Nanobody designs against an HNH domain-containing protein

The target is an HNH domain-containing protein from a Dehalococcoidia bacterium.

Target sequence: MAMKACQVCGYSGTSGNLELHHIVPAEISEQAGIPESQTFWLCPSCHREVHSWYNTKVARSTYDLKDKRFRPMSGLELVREYTATFSSFLNYKGYNPSIRLDIDP

Starting nanobody, numbered sequentially along its chain: EVQLVESGGGLVQTGDSLRLSCAASGSLSGILAEAWFRQAPGKQRELVARVTIDDTTKYADFAKVRFTISRDTAKQTVYLQMSSLRPEDTAVYYCAVAEVRRTYWGQGTQVTVSS

A model of the two together, with the target as the first chain:
């Protein structure tokens, strides 16, 4: 077991208490023809929270500026949407993803 | 424990290109950002480039035009493509990988750019 703590909140449980989260659901990556996304090991509480966040925040339609209408997102657009939504979840939880790598400039 | 190993450094001439690679040993999950830093003799370590999980990049001013960070998630590898190298780019280049609560650092690879 290389990791024994939730990779969002830091809760230290047994590995049996952690659940694997793909930032982008596997079926979305597959439909877009790209490899599986980055994964995080989450405690059940954080895993439920991120799914609730996705259910609330992930958009499935986008405004097409050329045609001036809403259309369904493409597979690649959804991949980017899920990734951005996970990043916003981390910010909402107070975890800036680049805080340690932003100390310069 | 994850270990990062840089490669691709060396001695080159002004104007040359180099591609640095940073490969992780062990299983990586929960990675929020990857970055390259550099440290020249007598200077503080400085950011070169960073990429976050949403593919947003940040470059130091000296790197914005000449360097490109990229990654291959499947291979657990991050790259720095350097072009139009100058003597002032001479430094030890380090890769870094950040989880929410930890940052891993490589041992560094020397890049030396001669006149």
């Amino acid at each position: 077991m290389a990791m024994k703590a939730c990779q969002v909140c830091g809760y230290s449980g047994t590995s049996g208490n952690l659940e694997l989260h793909h930032i982008v659901p596997a079926e979305i990556s597959e439909q877009a023809g790209i490899p599986e996304s980055q994964t995080f090991w989450l405690c059940p509480s954080c895993h439920r929270e991120v799914h609730s966040w996705y259910n609330t925040k992930v958009a499935r339609s986008t405004y097409d500026l050329k045609d001036k209408r809403f259309r369904p997102m493409s597979g690649l657009e959804l991949v980017r949407e899920y990734t951005a939504t996970f990043s916003s979840f981390l910010n909402y939880k107070g975890y800036n993803p680049s805080i340690r790598l932003d100390i310069d400039p | 424990e994850v270990q990062l190993v840089e490669s691709g450094g060396g001695l080159v001439q002004t104007g040359d290109s180099l591609r640095l690679s940073c490969a992780a040993s062990g299983s990586l999950s929960g990675i929020l950002a990857e970055a390259w830093f550099r440290q020249a003799p007598g200077k503080q370590r400085e950011l070169v480039a960073r990429v976050t999980i949403d593919d947003t990049t940040k470059y130091a001013d000296f790197a914005k035009v000449r360097f490109t960070i990229s990654r291959d998630t499947a291979k657990q590898t991050v790259y720095l493509q350097m072009s139009s190298l100058r003597p002032e780019d001479t430094a030890v280049y380090y890769c870094a990988v950040a989880e929410v609560r930890r940052t891993y650092w490589g041992q560094g690879t020397q890049v030396t750019v001669s006149s």

Every structure and effect described here comes from computational prediction, and none is measured.

1. The binder bearing L32I and V100M is predicted to outperform the starting design. In CDR1, Ile32 stays against the target's Phe40 and Pro97 and exchanges Leu90 for Tyr95. In CDR3, Met100 also meets Tyr95 and reaches the target's Val8, giving up valine's contact with Gln7 and its backbone hydrogen bond to Arg100. Two nonpolar side chains around the Tyr95 ring may be the benefit, though this comparison cannot separate them. Both edits carry forward, and this design becomes the parent.

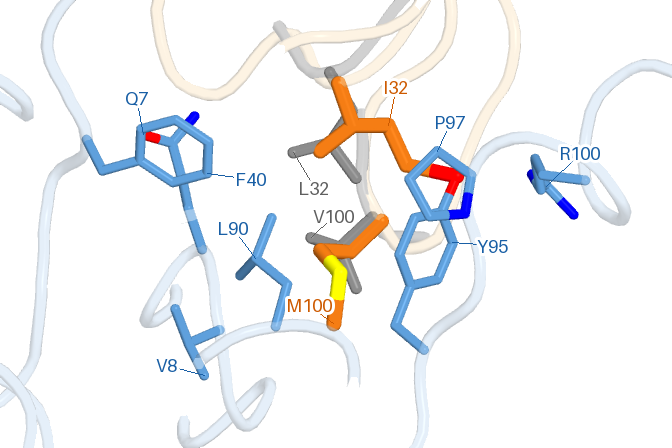
L32I and V100M near the target's Val8, Phe40, Tyr95 and Pro97, with old side chains in gray, new ones in orange and target residues in blue. Dashes in these pictures mark polar contacts in a single prediction; the discussion ignores those that don't recur across predictions.

2. Following G30L, the target is expected to be bound far worse than by the parent. Gly30 in CDR1 uses its backbone to hydrogen-bond with the target's Gln38 and the main chain of Thr39. With leucine there, the binder cannot be placed reliably. Such a close backbone approach probably leaves little room for a side chain. Gly30 stays.

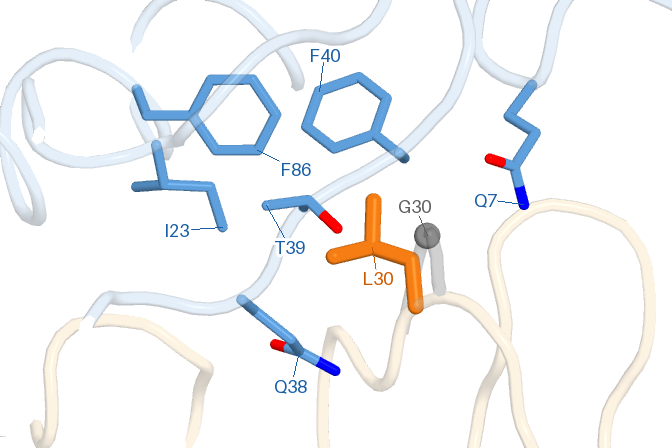
G30L with the target's Gln7, Gln38, Thr39 and Phe40.

3. The predicted binding call for I32Y, E34T and T103N is a loss. Tyr32 retains the target's Tyr95 and Pro97 but leaves Phe40. Position 34 in CDR1 goes from grazing the target's Leu101 to making no consistent contact. In CDR3, Asn103 lies against Leu101 and lacks threonine's hydrogen bond to the target's Arg100. Either the poorer nonpolar fit or the missing bond could contribute, and the parent stands.

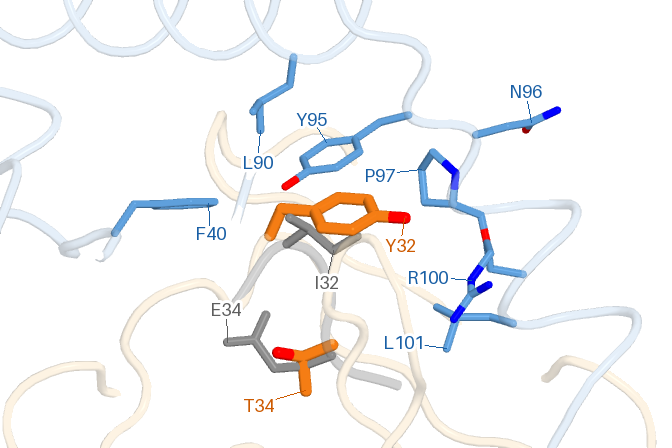
I32Y and E34T with the target's Phe40, Tyr95, Pro97 and Leu101.

4. The binder bearing G30I and R50Y is predicted to underperform the parent by a wide margin. No dependable model of the complex emerges. In the parent, Arg50 of CDR2 hydrogen-bonds to the target's Ser98 and forms a salt bridge with Asp102, a charge pairing that tyrosine cannot supply. Design 2 suggests that replacing Gly30 could be enough to explain the result, so the cost of R50Y is unknown. Neither edit is kept.

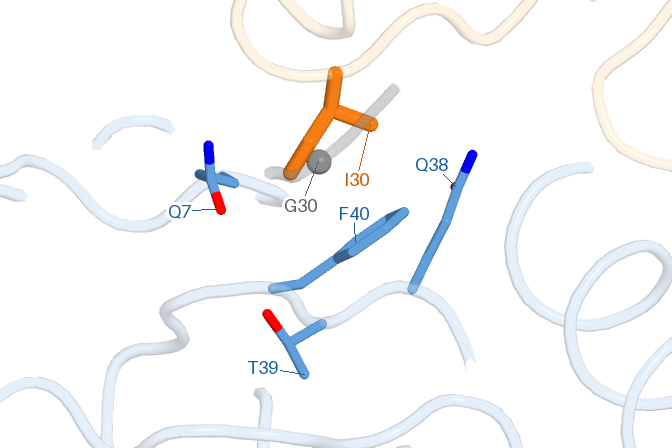
G30I beside the target's Gln7, Gln38, Thr39 and Phe40.

5. Following A33V and M100V, the target is expected to be bound about as well as by the parent. Ala33 in CDR1 rests against the target's Leu101, whereas Val33 only brushes Arg100. The restored Val100 keeps Tyr95, loses Val8 and regains its backbone bond to the target's Arg100. Methionine therefore seems dispensable here, unless the two edits offset each other. The parent is unchanged.

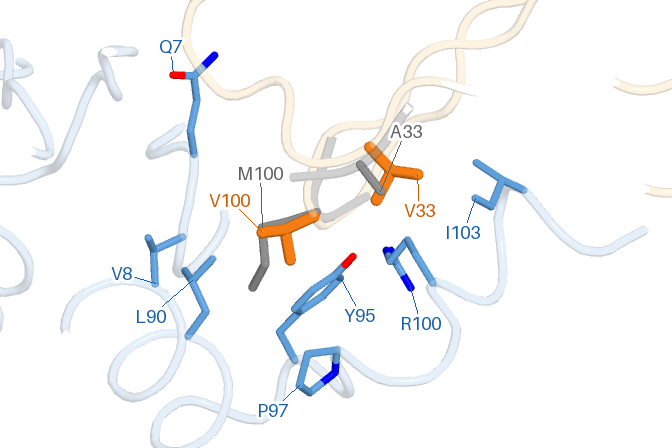
M100V and A33V with the target's Val8, Tyr95 and Arg100.

6. For R50K with A98P, the computed binding call is a loss. Lys50 keeps the positive charge but only skims the target's Ser98, without arginine's hydrogen bonds or its salt bridge to Asp102. In CDR3, Pro98 gives up alanine's contact with the target's Leu101, and the binder shifts on the target. Lysine may be a poor substitute for arginine's broad bonding group, or proline may distort the loop. Both edits are dropped.

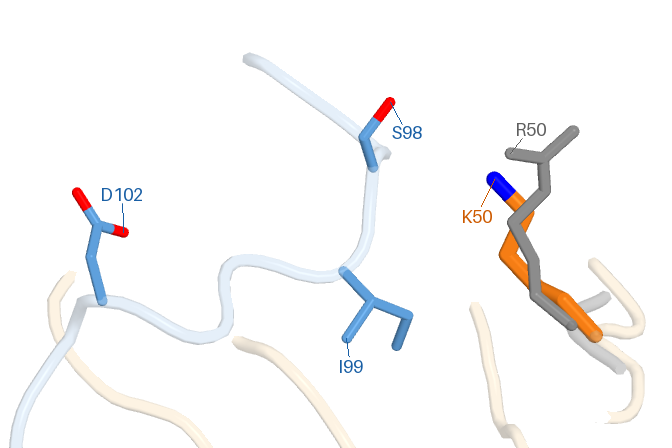
R50K with the target's Ser98, Ile99 and Asp102.

7. The binder bearing S29I is predicted to underperform the parent. Ser29 in CDR1 hydrogen-bonds to the target's Gln7 through both backbone and side chain. Ile29 keeps the backbone bond and adds contact with Thr39, Phe40 and Trp41, but the binder's Gly30 and Ile31 lose their backbone bonds to Gln38. The larger side chain seems to gain surface at the expense of the loop's alignment. Ser29 stays.

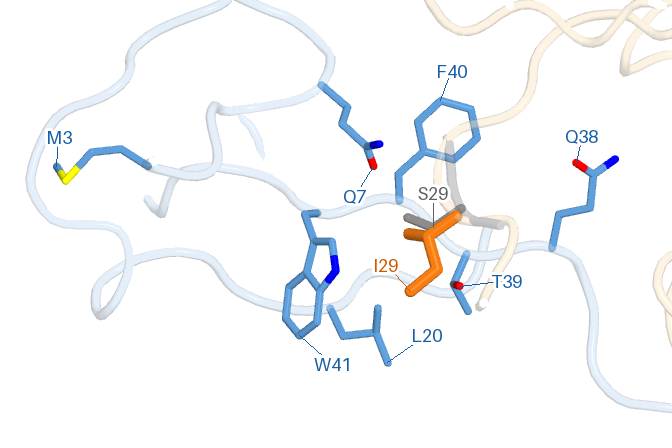
S29I with the target's Gln7, Thr39, Phe40 and Trp41.

8. Following I31D, I32V and K58M, the target is expected to be bound far worse than by the parent. The binder's position becomes too uncertain to read contacts. In the parent, Ile31 makes a backbone bond to the target's Gln38, Ile32 sits among Phe40, Tyr95 and Pro97, and Lys58 in CDR2 has no regular partner. Adding a charge beside that nonpolar patch while shortening its occupant could be costly, but no single edit can be blamed. None carries forward.

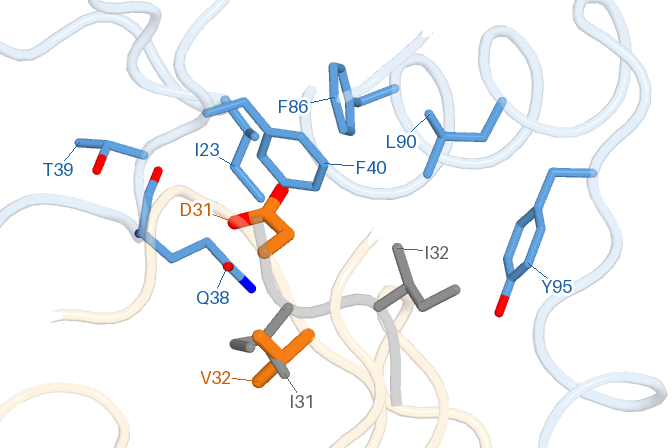
I32V and I31D, laid onto the earlier design's pose, with the target's Gln38, Phe40 and Tyr95.

9. The predicted binding call for I32L, A33V and M100V is a loss. Leu32 touches the target's Phe40 and Pro97 but misses Tyr95, Val33 leaves Leu101, and Val100 trades Val8 for Gln7. This design differs from design 5, which matches the parent, only at position 32. That points to isoleucine as the better shape in this background, perhaps because it reaches Tyr95. The parent stands.

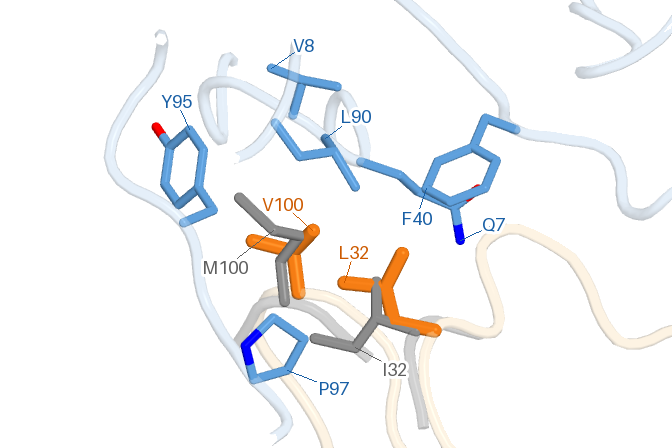
I32L and M100V with the target's Gln7, Phe40, Tyr95 and Pro97.

10. The binder bearing I31W, I53F and T103D is predicted to outperform the parent. Trp31 keeps the backbone bond to the target's Gln38 and adds side-chain contact with it. In CDR2, Phe53 retains the target's Ile23, Phe86 and Ser87, leaves Phe40, and extends along the helix to Thr83 and Leu90. Asp103 replaces a hydrogen bond to the target's Arg100 with a salt bridge. Wider aromatic coverage and a matched charge are both plausible contributors, with no edit tested alone. All three enter the new parent.

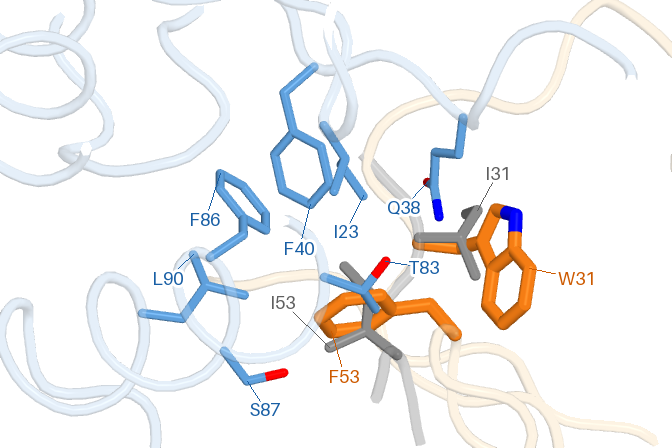
I53F and I31W with the target's Ile23, Gln38, Thr83, Phe86, Ser87 and Leu90.

11. Following I32R and F53L, the target is expected to be bound far worse than by the parent. Arg32 keeps the target's Tyr95 but loses Leu90. Leu53 holds Ile23 and Phe86 and picks up Gln38, while withdrawing from Thr83, Ser87 and Leu90. Both edits thus uncover the helix, and one brings a charge into nonpolar surroundings, which together may explain the drop. Ile32 and Phe53 stay.

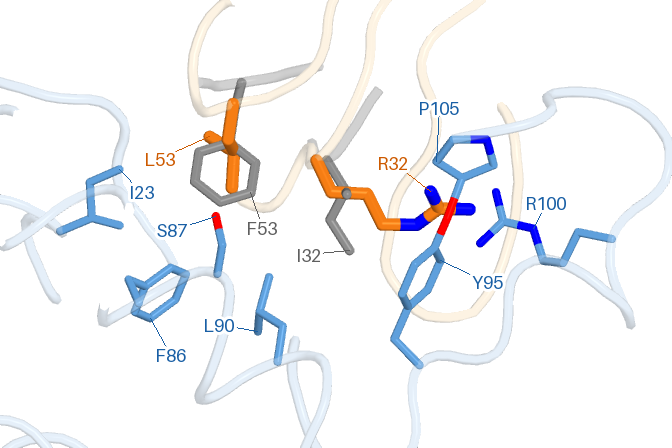
F53L and I32R with the target's Ile23, Phe86, Ser87, Leu90 and Tyr95.

12. The computed binding call for G30A is a large loss. Ala30 touches the target's Phe40 and still bonds to Gln38, but the main-chain pairing with Thr39 disappears, as do the bonds from the binder's Ser29 to Gln7. Even a methyl group appears to be too much, whether through crowding or because the loop needs a backbone shape that favors glycine. The edit is dropped.

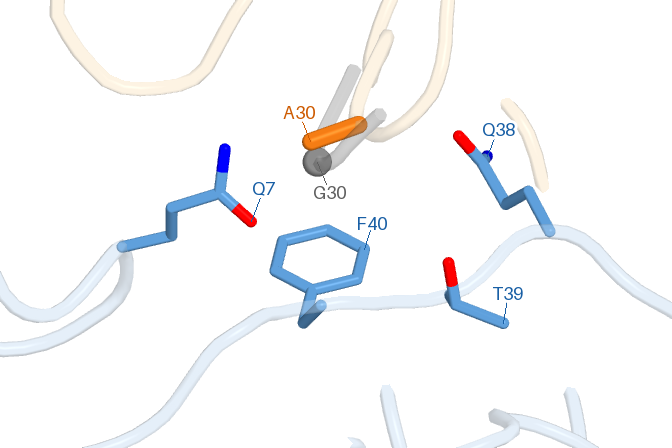
G30A with the target's Gln7, Gln38, Thr39 and Phe40.

13. The binder bearing I32L and D103F is predicted to underperform the parent. Leu32 keeps the target's Leu90 and Tyr95 and adds Phe40. Phe103 lies against the target's Arg100 and Leu101 but cannot form aspartate's salt bridge. The missing charge pair is a reasonable suspect, although leucine at position 32 also fares worse in design 9. Neither edit is kept.

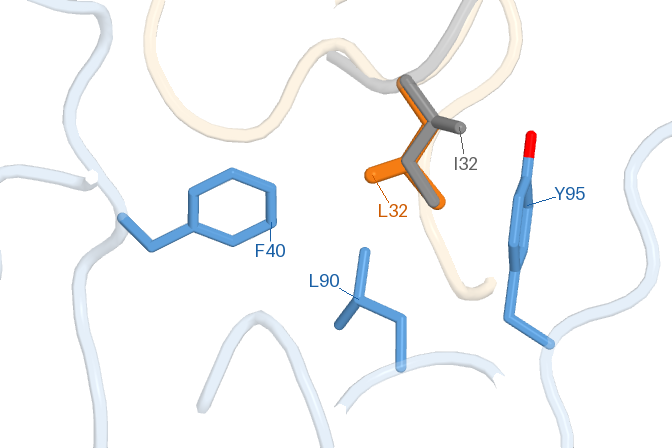
I32L with the target's Phe40, Leu90 and Tyr95.

14. Following L28T, the target is expected to be bound better than by the parent. Leu28 in CDR1 has no consistent contact, whereas Thr28 makes a backbone bond to the target's Gln38. Along the loop, the Ser29 side chain switches from the target's Gln7 to Thr39, Gly30 switches from Gln38 to Gln7, Trp31 loses its side-chain contact with Gln38, and Ile32 regains Phe40. A smaller polar residue may help the loop settle, but similar bond changes occur without a gain in designs 5 and 6, so they are an incomplete explanation. This design becomes the parent.

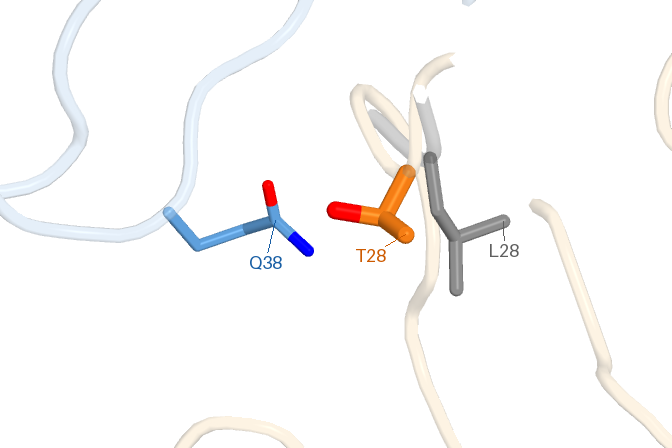
L28T beside the target's Gln38.

15. The predicted binding call for R50K, K58R and V97F is a large loss. Lys50 preserves the salt bridge to the target's Asp102 and adds bonds to the backbone of Ser98 and Arg100. Lys58 in this parent pairs with the target's Asp104, but Arg58 turns to Asp102. Position 97 in CDR3 only grazes Leu101 either way. The local contacts do not explain so large a drop, though the binder's Thr28 and Ser29 lose their backbone bonds to the target, suggesting that CDR1 is disturbed. The parent stands.

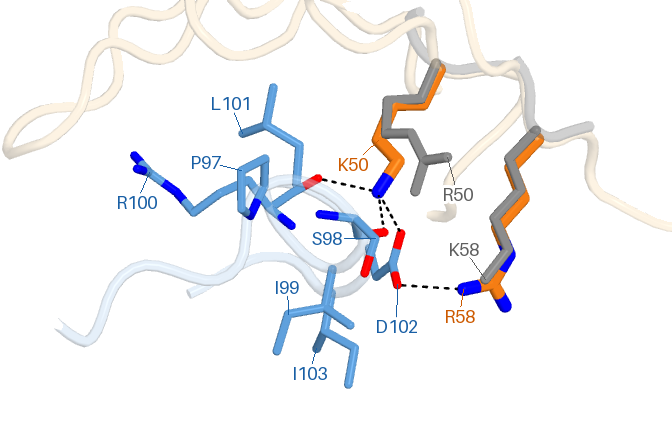
R50K and K58R with the target's Ser98, Arg100, Leu101 and Asp102.

16. The binder bearing G30F, F53W and D103N is predicted to fall far below the parent. Phe30 lies against the target's Gln38 and Thr39 but loses the main-chain pairing with Thr39, and backbone bonds from the binder's Thr28 and Ser29 go too. Trp53 covers the same patch as phenylalanine, while neutral Asn103 forfeits the salt bridge to the target's Arg100. Given designs 2 and 12, replacing Gly30 is the likeliest cause, leaving tryptophan's merit unresolved. All three edits are dropped.

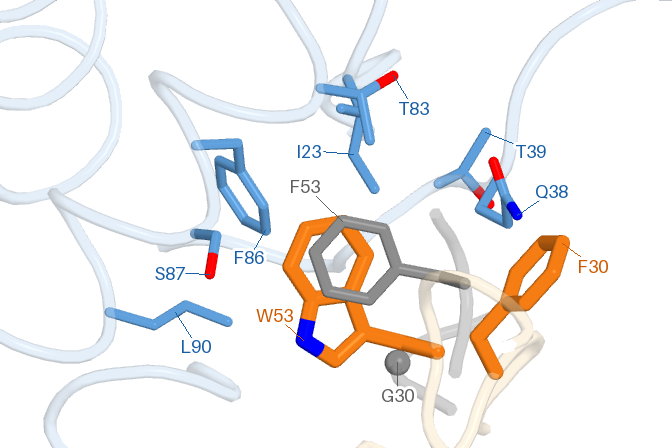
F53W and G30F with the target's Ile23, Gln38, Thr39, Phe86 and Leu90.

17. Following S29Q, the target is expected to be bound far worse than by the parent. Gln29 keeps serine's bonds to the target's Gln7 and Thr39 and adds a hydrogen bond and close contact with Trp41, yet the binder's Gly30 loses its bond to Gln7. As with S29I, a larger residue reaches Trp41 and seems to unsettle its neighbor, though the contacts hardly account for the size of the effect. Ser29 stays.

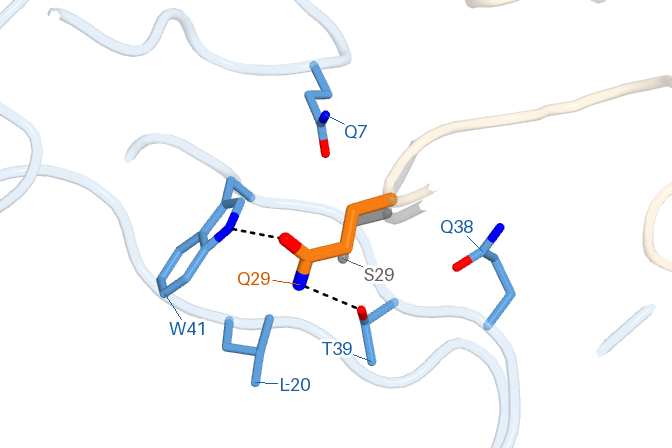
S29Q with the target's Gln7, Thr39 and Trp41.

18. The computed binding call for A33N is a large loss. Ala33 only brushes the target's Leu101 in this parent, while Asn33 forms a hydrogen bond to Tyr95. The contacts alone do not explain the decline. Since valine is tolerated in design 5, the cost may lie in burying a polar amide more than in its size. Ala33 stays.

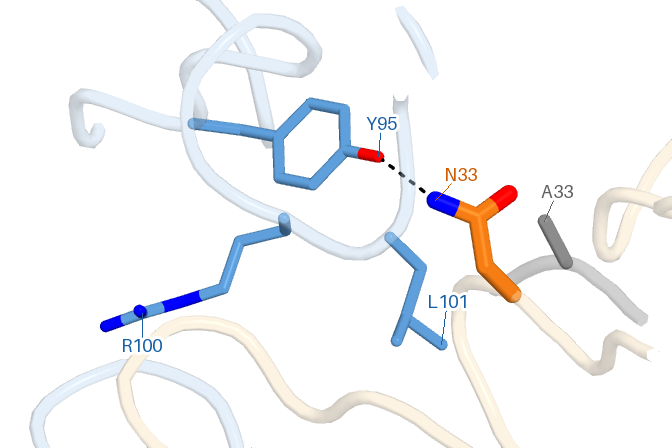
A33N with the target's Tyr95, Arg100 and Leu101.

Design 14 is the best overall, carrying L28T, I31W, L32I, I53F, V100M and T103D. Its interface is modelled with confidence, and it is predicted to bind far better than the starting nanobody.

Final sequence: EVQLVESGGGLVQTGDSLRLSCAASGSTSGWIAEAWFRQAPGKQRELVARVTFDDTTKYADFAKVRFTISRDTAKQTVYLQMSSLRPEDTAVYYCAVAEMRRDYWGQGTQVTVSS

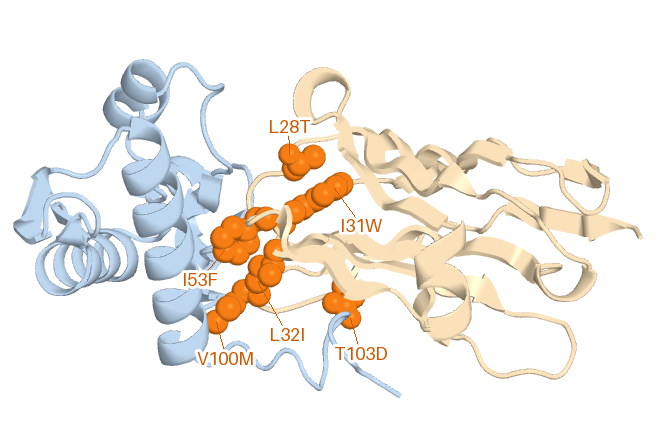
The whole final complex, with the target in pale blue, the binder in pale orange and side chains that differ from the start as orange spheres.

Against this target, the predictions favor a CDR1 whose backbone, from position 28 to 31, can hydrogen-bond closely with the target's Gln7, Gln38 and Thr39. Single edits give the clearest guidance here: threonine over leucine at 28, a small serine at 29, glycine at 30 and alanine over asparagine at 33. Trp31 belongs to the best design, but its own contribution is unknown.

They also favor nonpolar side chains on the target's hydrophobic surfaces. The binder's Ile32 fits among Phe40, Leu90 and Tyr95, and its aromatic Phe53 spans Ile23 and the helix from Thr83 to Leu90. Its Met100 covers Val8 and Tyr95, though valine may also serve, and its Ala35, Phe37, Ala96 and Ala98 surround the target's Leu101. Complementary charges complete the modelled interface, with the binder's Arg50, Lys58 and Asp103 facing the target's Asp102, Asp104 and Arg100, respectively. Support for these charges comes only from combined edits.

The predictions argue most firmly against any side chain at binder position 30, a larger one at 29 and asparagine at 33. More tentatively, they disfavor a charge at 32, lysine at 50 and removing the acid at 103. An added contact is not enough to expect tighter binding, particularly when it costs CDR1 its backbone bonds.